# Fitting a helical minibinder to a DUF6735 protein

How can a small protein cover an oily surface while satisfying the charges around it? The target, a DUF6735 family protein from an unclassified Haladaptatus, poses this problem at a largely helical site. Aromatic rings lie beside small glycine and alanine residues, and acidic side chains border them. The starting binder is a 66-residue minibinder that meets this surface with two helices and an N-terminal loop.

Target sequence, possibly one domain of the protein: MGHRALVAYEQADGTFDLHYSQWGALGFRLAYTLAETDPFGPDETVEPTPRATGLSFDVILTDYLDFLLHEAFYVVSPGFDVTAYVPVWFGLETDDEVVGNGALVPVIWRNGTPVDVEYLEGWVDGAKTSLRAHHEQCALTPAAIQEFFAETLPEWFGNDVILASEVR

Starting binder: MEPSDEEIEEFAEKLKKRYGKRIEEFAKEEGLSDEEEQELKDSSNDFVDSFAEQLLAFNRERERRR

This is the structural model for those sequences.
Amino acid sequence: MGHRALVAYEQADGTFDLHYSQWGALGFRLAYTLAETDPFGPDETVEPTPRATGLSFDVILTDYLDFLLHEAFYVVSPGFDVTAYVPVWFGLETDDEVVGNGALVPVIWRNGTPVDVEYLEGWVDGAKTSLRAHHEQCALTPAAIQEFFAETLPEWFGNDVILASEVR
Amino acid sequence: MEPSDEEIEEFAEKLKKRYGKRIEEFAKEEGLSDEEEQELKDSSNDFVDSFAEQLLAFNRERERRR
């Protein structure tokens, strides 16, 4: 059990070193606890040994980020600006693909707290409830479900949503 | 940002029009009857209404917690 996160440290050459944190998704706290002087956080909250190095961003989303399992994803720029994302899984059933099948929705901050995460979770739950109830009637293929989310998530949560299908 | 009930209803109408147009195009390409096309539109509209109802119910539940 945990609040699992991946942390992608962008290197000067534009590749990423990918690290894991079992508790790093809790309260999206890595967005404000990681610092250049403490790059893995208090008590090495982020595991200091990378799970992989020299990755492109698209490979992270297609081969490493489990959009169902990971509750947060962080990108650390070379200037040590930390951006937090909520991974949103597009699957409806347990055997649906978990990598390359979702979106990253940026966490919005107000007064030092993450806002709209509860609403995002409710929105996704409502969408999936309706999709499960109607997907056979509407000839909803996995591609059609992906298109539904790809069109509607940015309409509700902004143009900074990153779609796994569109990273190259 | 949390949408109002009015914004949810506006989104639902926008989505019904979007999918209705796509269903019309699909029906033409596949040679569907008028009845088959209307059944698809009704199913799509039921999906959109169900989604909007979920969001409206979620808004009401969050207001009850205040």

Structures and outcomes here are computed, not measured: each change is judged by how a model rates the predicted interface. Every mutant is compared with the parent, the best design so far, and its changes are dropped unless it becomes the new parent. Residues numbered up to 66 below are the binder's, and those above 100 are the target's.

## The contact faces of the two helices

Mutant 1. Binder F47 rests against target S130, L131, H134 and F148, while E2 only grazes D116. What does E2Q/F47L do?

Result: The pair is predicted to destabilize the complex greatly, and the model cannot place the binder reliably. Losing the well-packed ring is the likelier cause, though neither change is tested alone.

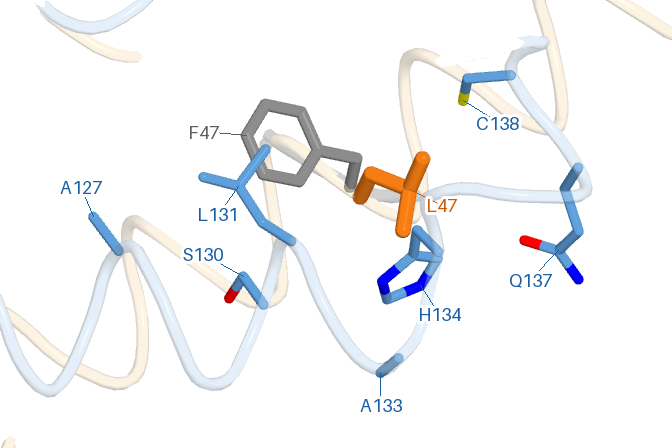
F47L on the parent's pose near target S130, L131 and H134, with the old side chain gray, the new one orange and target residues blue. In every panel, a dashed line is a polar contact in that particular model; some don't hold up in repeat predictions, and the text doesn't count them.

Mutant 2. On the first helix, I8 brushes W156 and R18 forms salt bridges with E151 and E155. How does I8M/R18K fare?

Result: By the model, this mutant is far less likely to bind, and its position is uncertain. Lysine keeps the charge but may lack arginine's reach across both glutamates; the methionine could also be responsible.

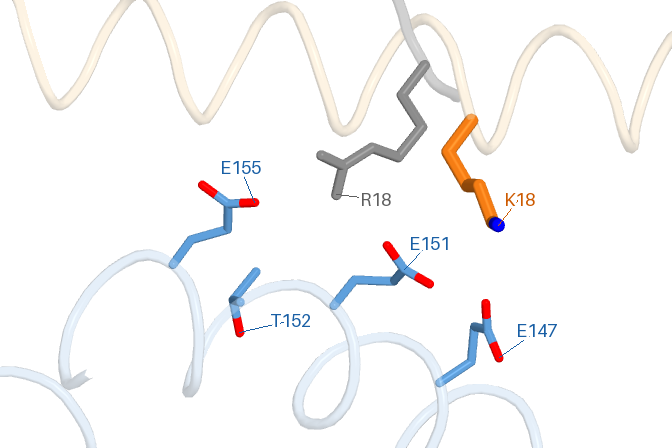
R18K beside target E147, E151 and E155.

Mutant 3. F11 lies against T152 and W156, and N59 lightly touches Y119. What follows from F11L/N59Y?

Result: Strong destabilization is predicted, with no dependable binding geometry. Leucine may cover W156 less well than a ring does, or the bulky Y59 may interfere.

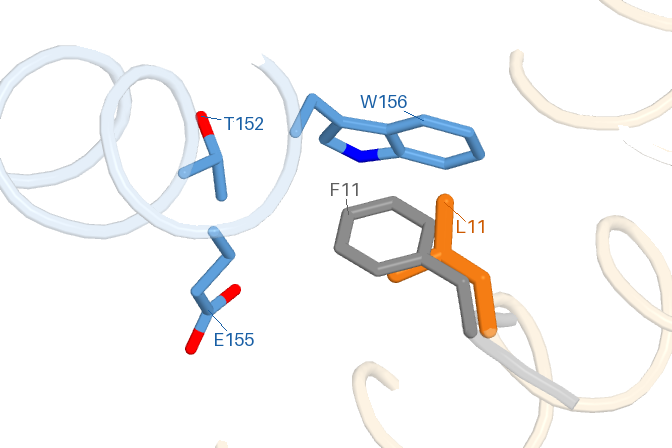
F11L, overlaid on the parent's pose, with target T152, E155 and W156.

Mutant 4. F51 sits among W123, G126, A127 and F148, with a backbone hydrogen bond to S130. Nearby, Q54 contacts G126 and T129. What is the effect of F51L/Q54K?

Result: Binding becomes much less likely in the model, which finds no convincing arrangement. A flat ring plausibly fits over the target's small glycine and alanine in a way that branched leucine cannot, but this pair leaves the lysine's role open.

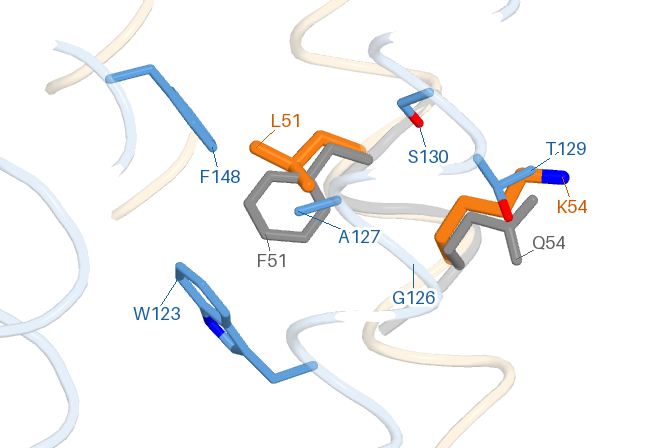
F51L/Q54K on the parent's pose, near target W123, G126, T129 and F148.

Mutant 5. S50 hydrogen-bonds to S130, next to the aromatic contacts of F51. What happens with S50Y/F51Q?

Result: These changes are predicted to destabilize the complex severely, leaving no trustworthy contacts. Tyrosine may crowd the serine's space, while glutamine would bring a polar amide into nonpolar surroundings.

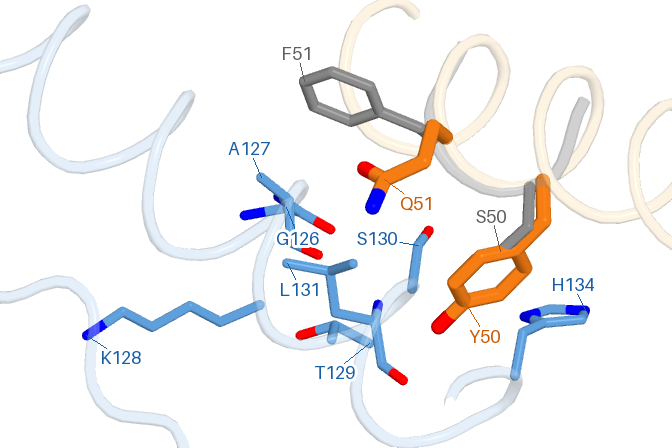
S50Y/F51Q on the parent's pose, facing target A127, S130 and L131.

## The N-terminal loop and the surface around target W156

Mutant 6. In the binder's loop, P3 leans on Y119 and W156. What does P3R do?

Result: It is predicted to stabilize the complex, and this mutant becomes the parent. R3 still lies against W156 and adds a hydrogen bond to the E155 backbone. M1 gains a backbone-to-backbone hydrogen bond with W156, and E2 now meets Y119. Replacing rigid proline may let the loop settle, and a positive charge should suit this acidic edge.

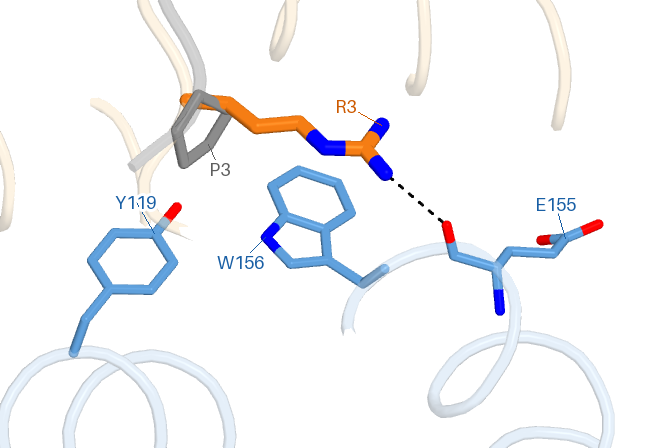
P3R with target Y119, E155 and W156.

Mutant 7. The F11 ring covers T152 and W156. How does F11A compare?

Result: The mutant is far less likely to bind, by the model, and has no well-defined placement. This single change shows that the side chain matters, probably because a methyl group leaves the tryptophan surface uncovered.

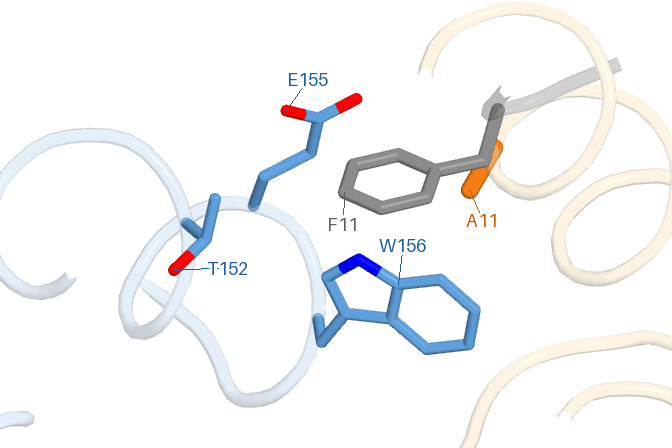
F11A opposite target T152, E155 and W156.

Mutant 8. R3 contacts W156 and the E155 backbone. In this parent, R62 pairs with E118 and rests on Y119. What comes of R3Y/R62F?

Result: The model predicts a large destabilization. Y3 touches W156 and hydrogen-bonds to its backbone, but the M1 bond to W156 and the E2 contact with Y119 disappear. F62 meets E118 without a salt bridge. Removing two positive charges near an acidic surface may contribute, as may the altered loop.

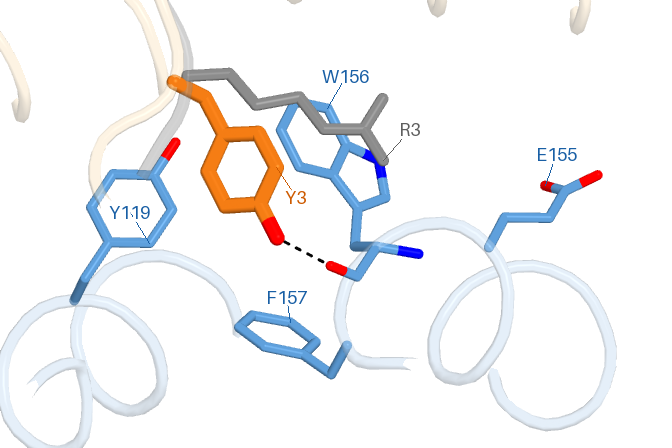
R3Y near target Y119, E155, W156 and F157.

## The central patch around target W123 and G126

Mutant 9. F51 spans W123, G126, A127 and F148. What does F51L do by itself?

Result: It is predicted to destabilize the complex sharply, and the binder can no longer be positioned with confidence. Hydrophobicity alone seems insufficient here; the site probably needs the ring's size and flat shape.

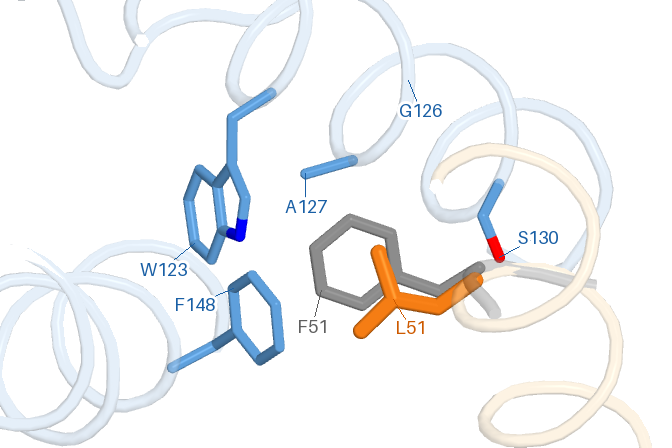
F51L among target W123, G126, A127 and F148.

Mutant 10. F51 fills the central patch, and two turns along the helix F58 covers E118, Y119 and G122. How does F51Y/F58K fare?

Result: Modelled binding is much less likely, with no reliable structure for the complex. Both changes add polarity where phenyl rings were packed, so either could be costly.

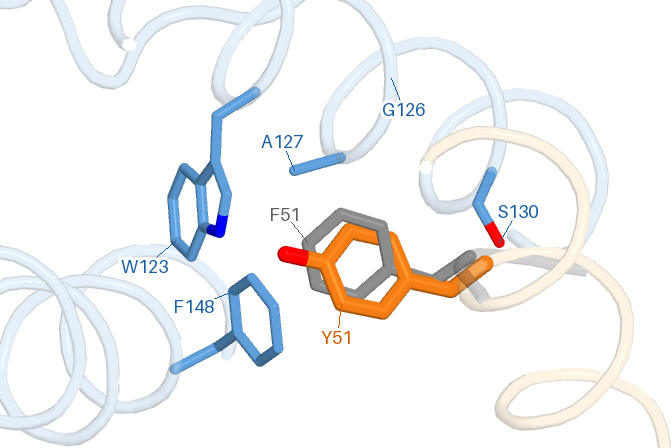
F51Y on the parent's pose, with target W123, A127 and F148.

Mutant 11. F51Y alone adds just a hydroxyl to the ring lying against W123 and F148. What is its effect?

Result: A large destabilization is again predicted, and the placement stays uncertain. The previous loss therefore does not require F58K. Burying the hydroxyl may cost more in lost water contacts or crowding than the site repays.

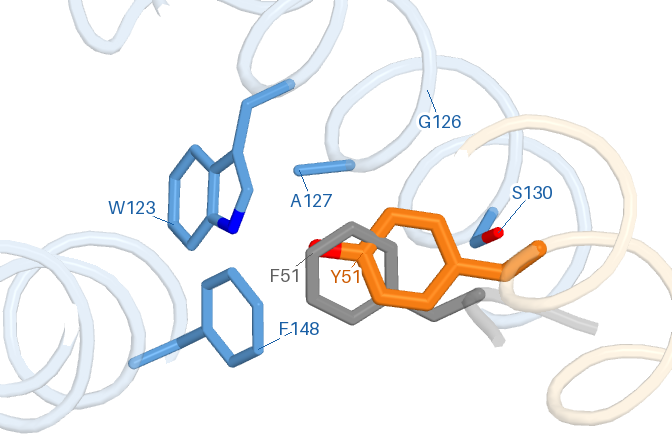
F51Y beside target W123, S130 and F148.

Mutant 12. Q54 runs along G126 and T129. What happens with Q54K alone?

Result: The mutant is about as likely to bind as the parent, by the model, so the parent stays. Lysine makes the same contacts, while R3 gains a hydrogen bond to the W156 backbone and M1 loses its own. This tolerance points to F51L as the cause of the loss in mutant 4.

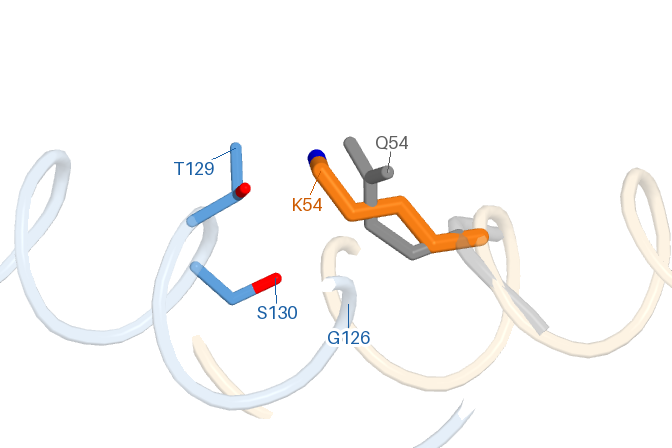
Q54K alongside target G126, T129 and S130.

Mutant 13. Q54 touches G126 and T129, while R62 bridges to E118 and contacts Y119. What does Q54N/R62L do?

Result: Together the changes are predicted to stabilize the complex, and both join P3R in the new parent. N54 sits against G126 and hydrogen-bonds to its backbone and to S130. L62 keeps the Y119 contact without the salt bridge, and M1 loses its bond to W156. The shorter amide may be better placed against the target helix, although the gain cannot be assigned to either change.

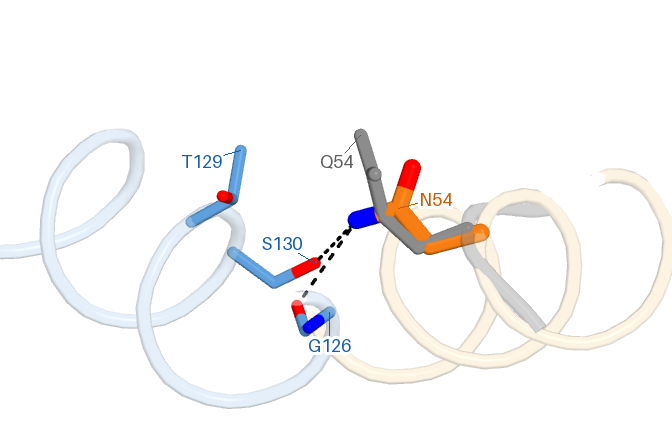
Q54N facing target G126, T129 and S130.

## The rim of the site and the rings it surrounds

Mutant 14. R18 pairs with E151 and E155, and F51 nestles against W123 and F148. What follows from R18E/F51E?

Result: The model finds this mutant far less likely to bind and settles on no credible arrangement. E18 would face like charges, and E51 would bury a carboxylate among aromatic rings. Either could explain the loss.

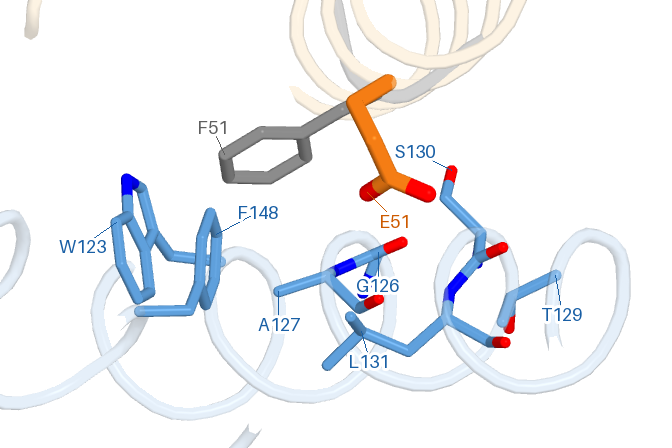
F51E on the parent's pose, amid target W123, A127, L131 and F148.

Mutant 15. R3 now lies on W156 and hydrogen-bonds to the backbones of E155 and W156. Across the site, S43 skims H134, Q137 and C138. How does R3D/S43T compare?

Result: The complex is predicted to be strongly destabilized. T43 touches Q137, but D3 makes no lasting contact. E2 and L62 lose Y119, and L55 loses W156. Aspartate may be repelled by the acidic edge, loosening this end of the interface, though a role for T43 is not excluded.

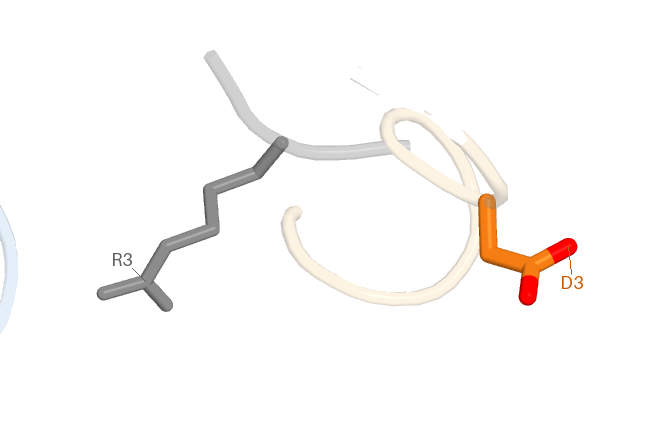
R3D with the parent overlaid on the mutant's pose, and no target residue near enough to draw.

Mutant 16. F11 contacts T152 and W156, while S43 only just reaches H134, Q137 and C138. What is the effect of F11Y/S43H?

Result: This mutant is more likely to bind, by the model, and becomes the parent. Y11 keeps the ring contacts and adds packing and a hydrogen bond with E155, while H43 rests on Q137. M1 regains its backbone bond to W156, L62 reaches E118, and F51 loses contact with G126. The hydroxyl's acidic partner, the larger side chain at 43, or both may account for the gain.

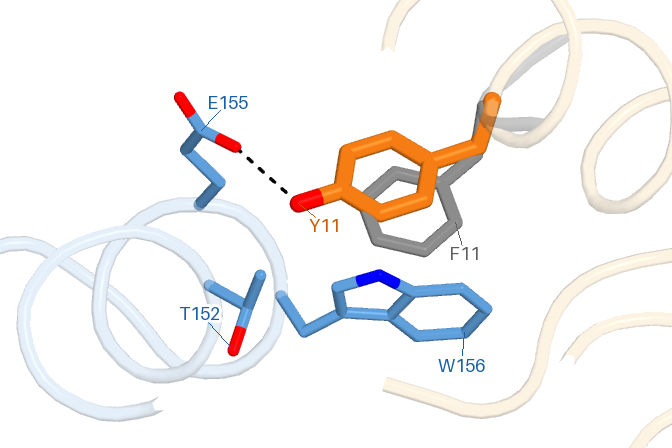
F11Y next to target T152, E155 and W156.

Mutant 17. H43 touches Q137, and F58 lies over Y119 and G122. What does H43F/F58L do?

Result: Predicted stability is essentially unchanged, and the parent is kept. L58 covers the same residues, while F43 shifts to H134 and C138. F47 gains a backbone hydrogen bond with H134, and E2 comes close to the like-charged D116. Both positions appear adaptable, unless opposing effects cancel.

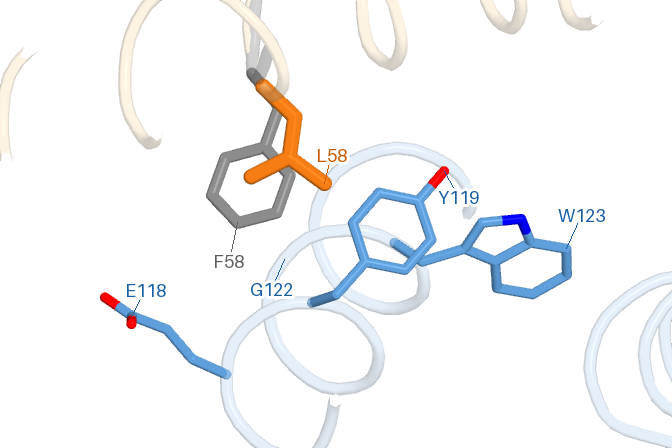
F58L near target E118, Y119, G122 and W123.

Mutant 18. In this parent, F51 contacts W123, A127 and F148, with a backbone hydrogen bond to S130. How does F51Y fare in this setting?

Result: It is predicted to destabilize the complex, though less severely than in mutant 11. Y51 retains those contacts and hydrogen-bonds to W123 and W156. The new bonds apparently do not repay the cost of burying the hydroxyl. The changes carried forward since mutant 11 may help hold the binder in place.

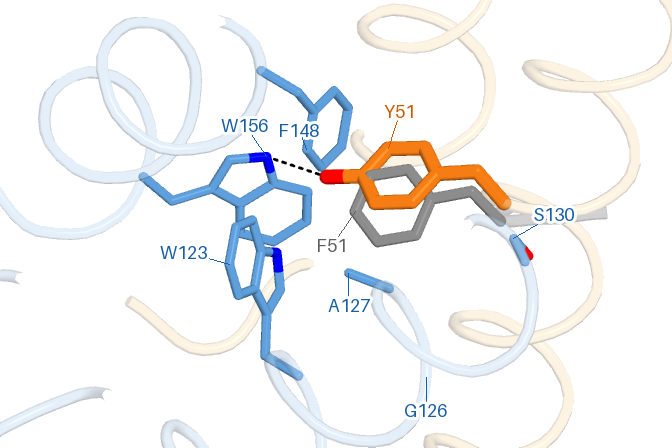
F51Y among target W123, A127, F148 and W156.

Mutant 19. Y11 lies against T152, E155 and W156 and hydrogen-bonds to E155, while R22 forms salt bridges with E147 and E151. What comes of Y11F/R22A?

Result: By the model, binding is much less likely. F11 keeps the packing without the hydrogen bond, and A22 has no consistent target contact. F51 regains G126, and L62 loses E118. Because earlier parents carry F11, the lost salt bridges are a plausible main cause, but the changes are not separated.

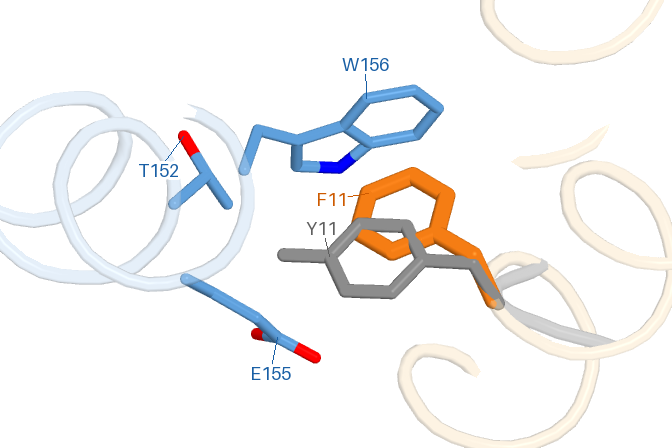
Y11F with target T152, E155 and W156.

## The whole interface

The best design is mutant 16, which carries P3R/F11Y/S43H/Q54N/R62L. By the model, it is far more likely to bind than the starting binder, and its interface is predicted with confidence.

Final binder: MERSDEEIEEYAEKLKKRYGKRIEEFAKEEGLSDEEEQELKDHSNDFVDSFAENLLAFNRELERRR

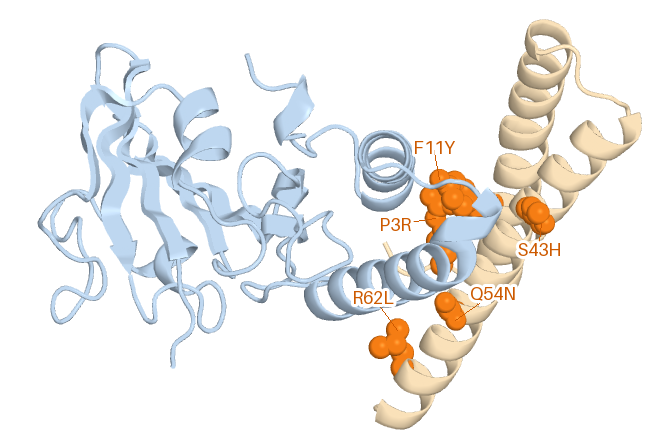
The final complex, with the target pale blue, the binder pale orange and the side chains that differ from the start as orange spheres.

The predictions favor an aromatic core. The clearest preference is for phenylalanine at binder position 51, against target W123, A127 and F148. Position 11 favors a ring over T152 and W156, where tyrosine can also bond to E155. F47 appears worth keeping against L131 and F148, although that evidence comes from a paired change. L55 and F58 extend the nonpolar face, with leucine a possible alternative at 58.

Around this core, the predictions favor positive side chains facing the acidic rim: arginine at 3 by the E155 backbone, and K14, R18 and R22 toward E147, E151 and E155. Of these, only arginine at 3 is tested alone. Asparagine at 54 is favored together with leucine at 62, and histidine at 43 together with tyrosine at 11. The changes to avoid, by the model, are shrinking the rings at 11 and 51, adding polarity at 51 even when it brings hydrogen bonds, and probably removing or reversing the positive charges at 3, 18 and 22.